A two-helix minibinder against a nuclear transport factor 2 family protein

The target was a nuclear transport factor 2 family protein from Streptosporangiaceae, possibly one domain of it: MGSVNLLNGRRFVMVSSTASVVDPERPTEFLYQEADGVVWGSYTGDTVIHGRFVGTRDGDQVTISYVHALKAGGQAGGQSDSRVETEADGRLRLVEEFRFKGDDTRHVSVCTEVVTA

The starting binder had 69 residues: MSEEEMDKKLEKGLKILKRLAKSDVTPFRKEFPGFSEAEVERLAQKFFDALAEEFLELFYEKREKRKKQ

The site was a stretch of the target's beta strands and adjoining loops, where V38, W40, V54 and V67 lay among polar residues such as D36, H50, R52, Q79 and K101. The binder laid two helices across it. All structures and effects on binding were predicted by computer, not measured. Each variant was made from, and compared with, the best design so far, called the parent.

The first variant combined K9A, K12M and L20F, and it underperformed badly in silico. In helix 1 of the parent, K9 had rested against target G37, V38 and T56, K12 had formed a salt bridge with target D36, and L20 had only grazed target W40. The variant could not be placed reliably on the target. Losing the lysine contacts may have mattered, but no mutation could be singled out.

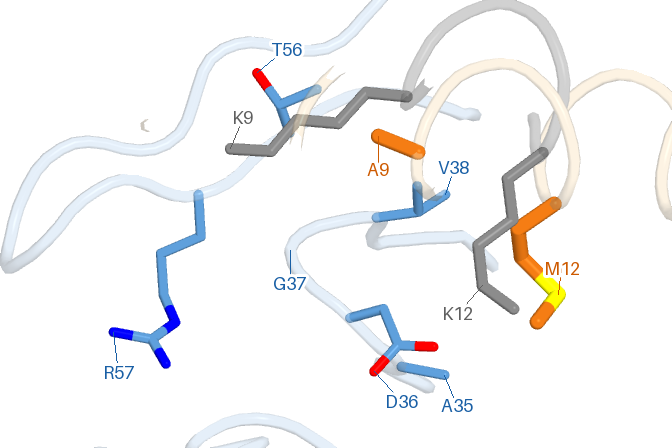
Binder K12M and K9A near target D36, G37, V38 and T56, with old side chains gray, new ones orange and target residues blue. These views use one predicted model apiece and draw its polar contacts as dashes; only those that persist from model to model count as bonds in the text.

With E54W alone, predicted affinity fell sharply. Binder E54, in helix 2, had made backbone hydrogen bonds with target S65 and Q79 and a salt bridge with target K101. Tryptophan kept only the link to S65, and binder F47 lost touch with target R52. A bulky, neutral ring seemed a poor substitute for a carboxylate in this polar spot.

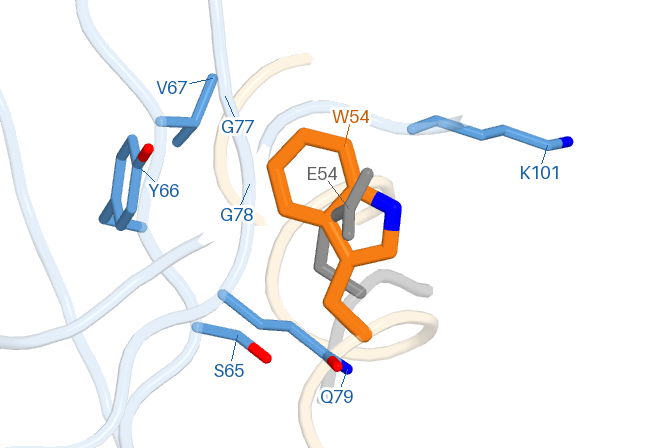
Binder E54W with target S65, Q79 and K101.

L17M, E54L and F55H together also fell far below the parent in silico. Binder L17 and F55 had both leaned on target V54, while E54 had supplied polar bonds that a leucine side chain cannot make. No dependable binding mode emerged, so the new contacts were unknown.

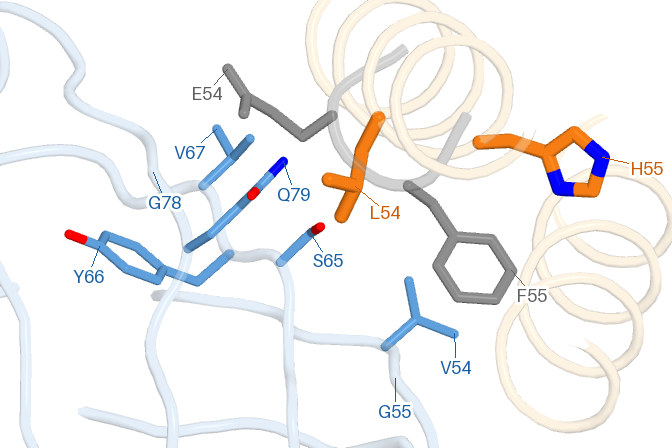
Binder E54L and F55H, laid onto the parent's pose, near target V54, G55, S65 and Q79.

L58Y left predicted affinity essentially unchanged, and the parent was retained. Tyrosine lay against target T63 and Q79 just as leucine had. This part of helix 2 apparently had room for a ring but gained nothing from it.

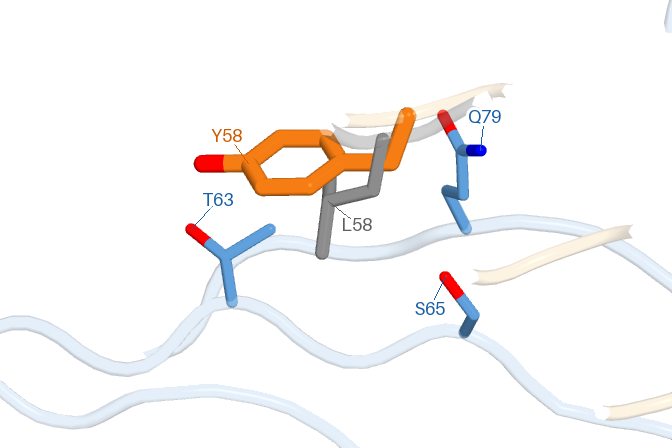
Binder L58Y beside target T63, S65 and Q79.

G13W, I16W and L51F brought a large decrease in predicted affinity. Binder G13 had sat close to target V38 and V54, I16 against target W40, and L51 among target R52, F53, V54, S65, Y66 and V67. Enlarging all three may have crowded the interface, although the complex was too uncertain to show it.

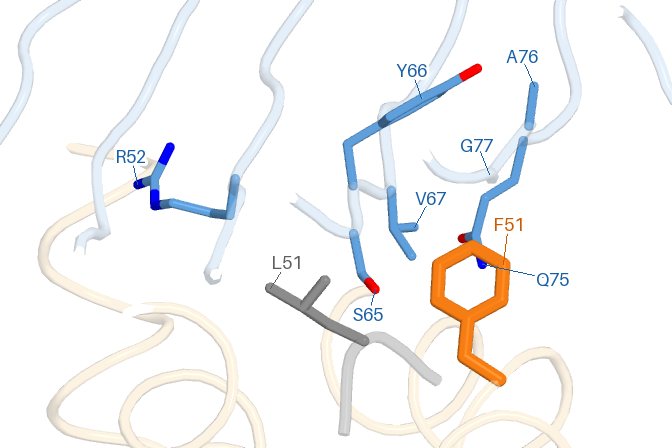
Binder L51F, laid onto the parent's pose, near target R52, S65, Y66 and V67.

The variant carrying L17F, F55Q and F59S underperformed severely in silico. It enlarged one binder residue facing target V54, made another polar, and removed a ring that had brushed target T56. With no trustworthy placement, the three effects could not be separated.

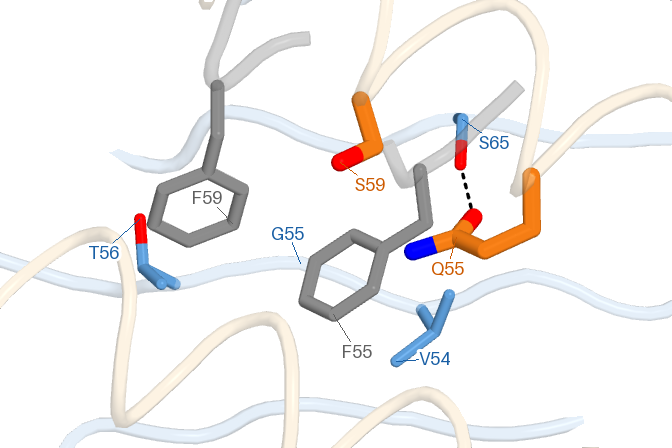
Binder F55Q and F59S near target V54, G55 and T56.

F55Q on its own lowered predicted affinity steeply. The binder's phenylalanine had covered target V54 and G55, and with glutamine there the binder found no clear position. A glycine leaves the strand's backbone exposed, so a flat, nonpolar ring probably suited this patch better than a flexible amide.

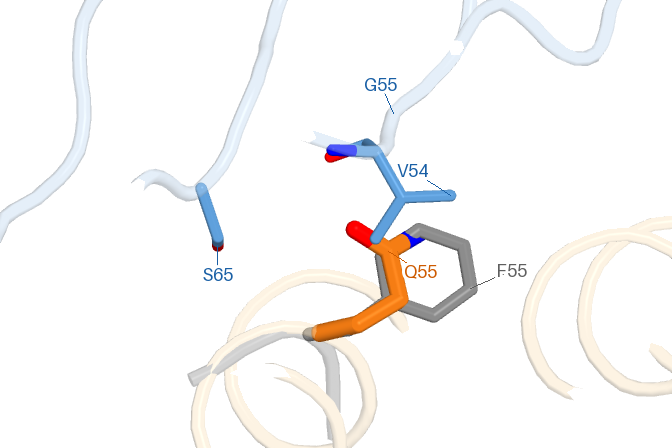
Binder F55Q beside target V54, G55 and S65.

P27D, F55H and E61R, made together, trailed the parent by a wide margin in silico. Binder P27 had touched target H50, and E61 had just reached target Q79. Again the complex was poorly defined. Histidine is smaller and more polar than phenylalanine, so the result fitted a preference for a hydrophobic ring at binder position 55, without isolating it.

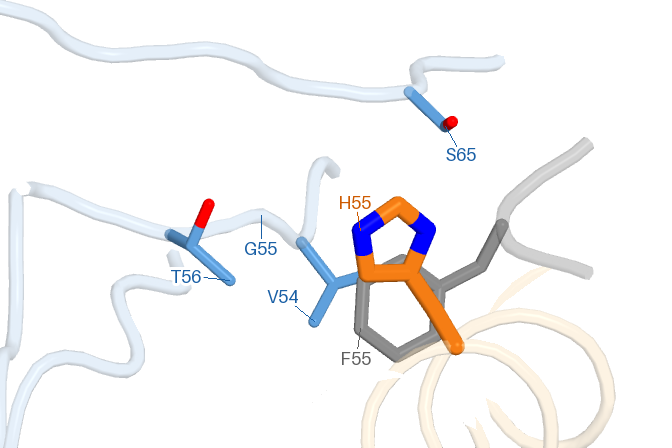
Binder F55H near target V54, G55 and T56.

Predicted affinity dropped heavily with K12V, G13Y and L58Y, and no reliable complex was obtained. Because L58Y had been neutral alone, suspicion fell on helix 1. Valine could not replace the salt bridge from binder K12 to target D36, and tyrosine may not have fitted where glycine faced target V38 and V54.

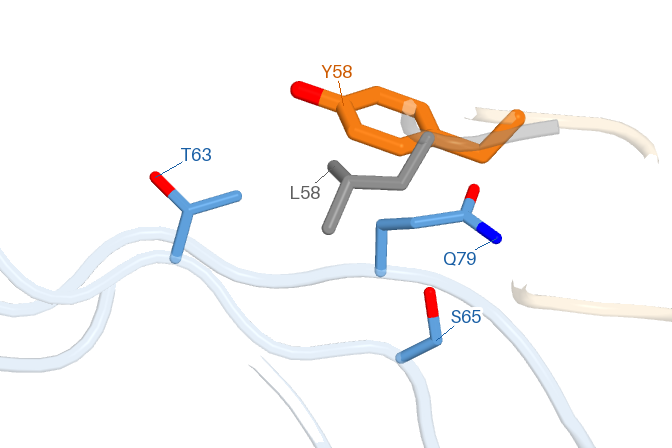
Binder L58Y near target T63, S65 and Q79.

D24Q, E31G and E54Q produced a variant that underperformed markedly in silico. Binder Q24 still touched target R52 but lost the salt bridge, and G31 scarcely reached target I49, which binder F32 now contacted. Binder Q54 kept the bonds to target S65 and Q79 and added others to the backbone of Y66 and G78, but gave up the salt bridge to K101. The added hydrogen bonds apparently did not make up for the lost charges and packing.

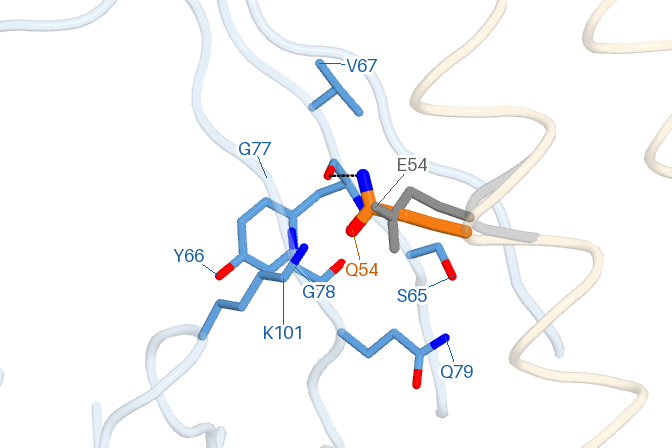
Binder E54Q among target S65, Y66, G78, Q79 and K101.

With E61R alone, predicted affinity increased, and this variant became the parent. Where the binder's glutamate had hardly reached target Q79, arginine lay against it and formed a hydrogen bond, while binder L58 lost its own contact with Q79. The longer side chain, a good hydrogen bond donor, probably accounted for the gain.

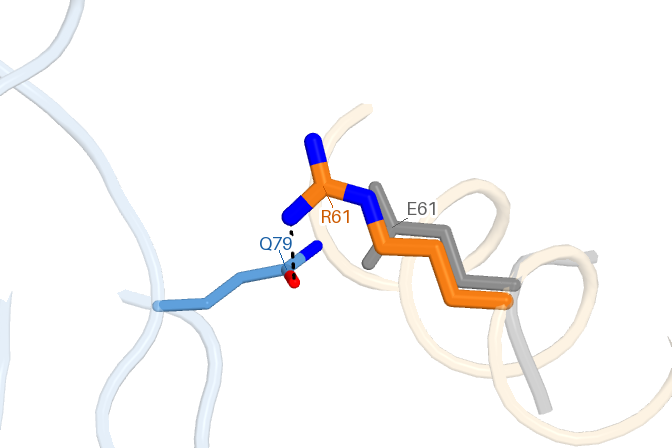
Binder E61R beside target Q79.

K12M, F28L and F47L sent predicted affinity far below that of the new parent. Binder M12 kept the lysine's packing but not its salt bridge to target D36, and L28 still met target H50. Binder L47 retained target V67 and H68 and reached Q75, but let go of H50 and R52. Binder D24 also traded its salt bridge with target R52 for a backbone hydrogen bond. Lost charge pairing and smaller side chains were both plausible causes.

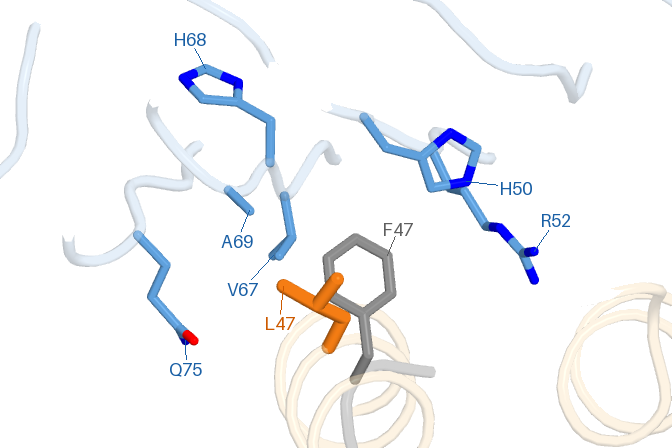
Binder F47L near target H50, R52, V67, H68 and Q75.

L20F by itself substantially underperformed the parent in silico. The ring settled against target W40, which leucine had only skimmed, while binder R61 lost its packing against target Q79. These small shifts did not explain so large a decrease.

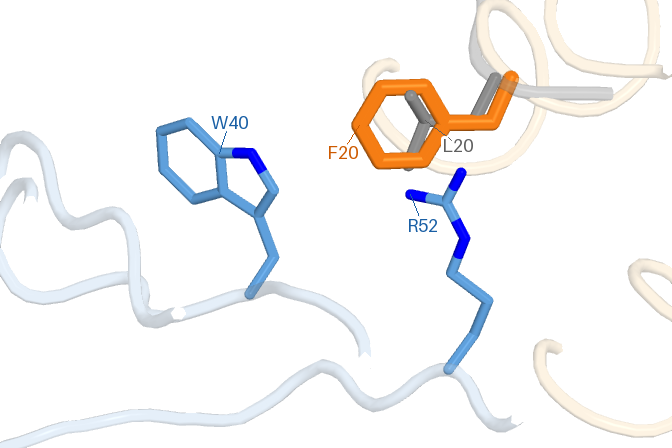
Binder L20F beside target W40 and R52.

L20F combined with P27V and L58S outperformed the parent in silico, and all three were carried forward. Binder F20 now reached target G41 and R52 as well as W40. Binder V27 kept proline's contact with target H50, while S58 withdrew from target T63 and I64. Binder S23 and D24 gained hydrogen bonds to target R52 and H50, respectively, as binder F47 and F48 left R52. Replacing proline may have let helix 1 settle around the ring, but neither accompanying mutation was tested alone. The value of F20 depended on its context.

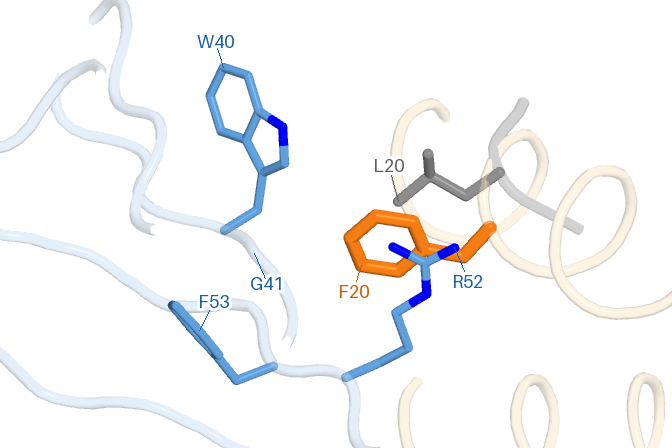
Binder L20F with target W40, G41, R52 and F53.

Predicted affinity rose with S23E, K46S and A50F, making this variant the parent. Binder E23 turned a hydrogen bond with target R52 into a salt bridge, and S46 hydrogen bonded to target Q75, which lysine had merely brushed. Binder F50 extended alanine's contact with target V67 across G77, G78 and K101, plausibly filling the space above the glycines. Binder E57 also paired with target K101, although binder R61 came near the like-charged target R99. The credit belonged to the set.

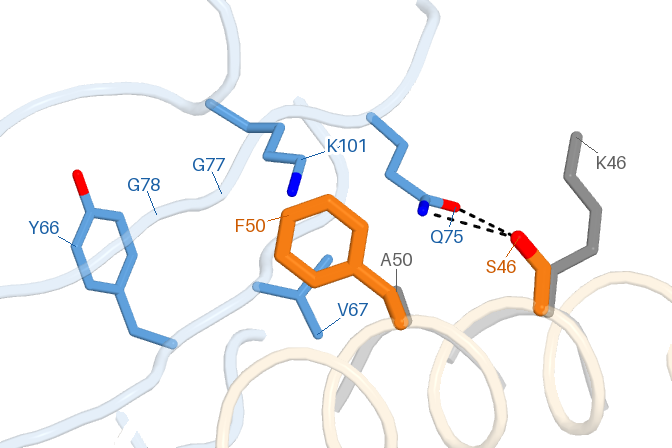
Binder A50F and K46S near target V67, Q75, G77, G78 and K101.

V27I, L51F and E53R underperformed greatly in silico. Binder I27 still touched target H50, and F51 gained target F53 and V54 while losing Y66. Binder R53 made no lasting contact, where glutamate had been marginally near target K101. Farther away, binder K12 lost its salt bridge to target D36, and binder F50 slipped off target G78. The larger ring at position 51 may have displaced the helices, though it was never tested alone.

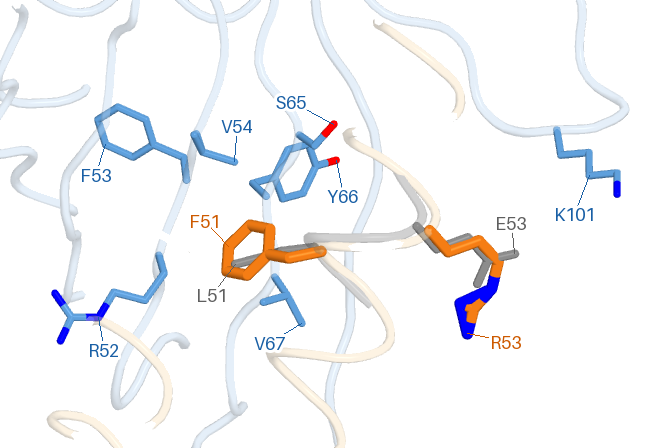
Binder L51F and E53R near target R52, F53, V54, Y66 and K101.

E23R, D24N and F59A decreased predicted affinity, so the parent stayed. Both binder salt bridges to target R52 disappeared: R23 hardly touched it, and N24 offered hydrogen bonds to it and to target H50 instead. Binder A59 no longer reached target T56. Removing negative charge beside an arginine was a likely cost, as the lost ring may also have been.

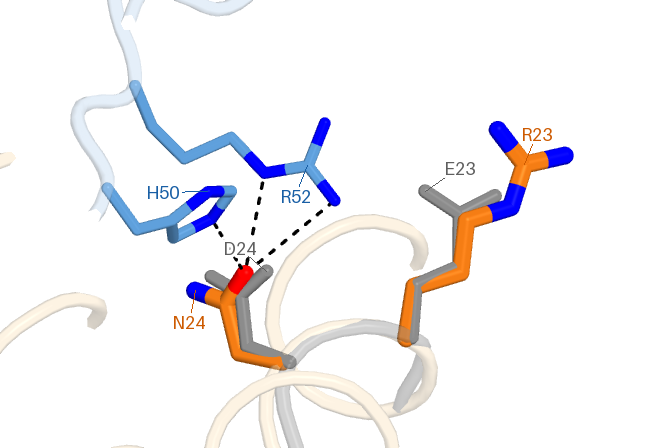
Binder D24N and E23R beside target H50 and R52.

The best design overall carried L20F, S23E, P27V, K46S, A50F, L58S and E61R. It far outperformed the starting binder in silico, with a confidently predicted interface: MSEEEMDKKLEKGLKILKRFAKEDVTVFRKEFPGFSEAEVERLAQSFFDFLAEEFLESFYRKREKRKKQ

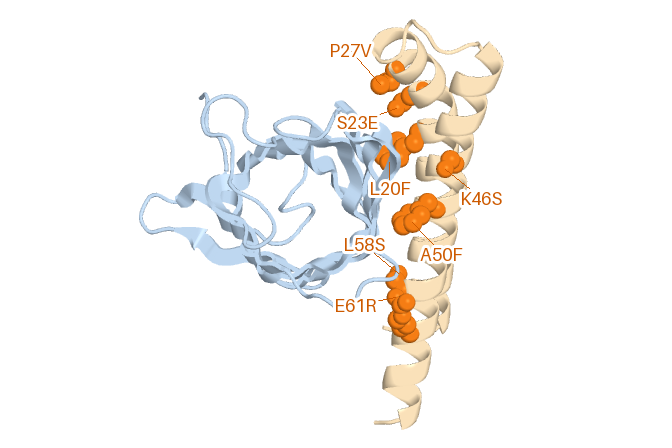
The whole final complex, with the target pale blue, the binder pale orange and side chains that differ from the start as orange spheres.

The predictions favored a nonpolar center on this target. Binder F55 covered target V54 and G55, and had direct support from a single mutation. Binder L17 and L51 met target V54 and V67, respectively, and I16 met W40, while rings at binder positions 47 and 50 lay around target V67. Binder F20 suited target W40 only in combination with P27V and L58S.

Around that center, the predictions favored complementary charges: binder K12 for target D36, binder E23 and D24 for target R52, and binder E54 and E57 for target K101. Binder S46 offered a hydrogen bond to target Q75. Arginine at binder position 61 helped when introduced, although its bond to target Q79 was absent from the final model.

The predictions disfavored polar replacements for binder F55, loss of the acid at position 54, removal of the charges at 12 and 24, and extra bulk at 13 and 51, although most of that evidence came from combined mutations. Above all, they favored side chains that fitted together, since an added contact alone was no guarantee of higher predicted affinity.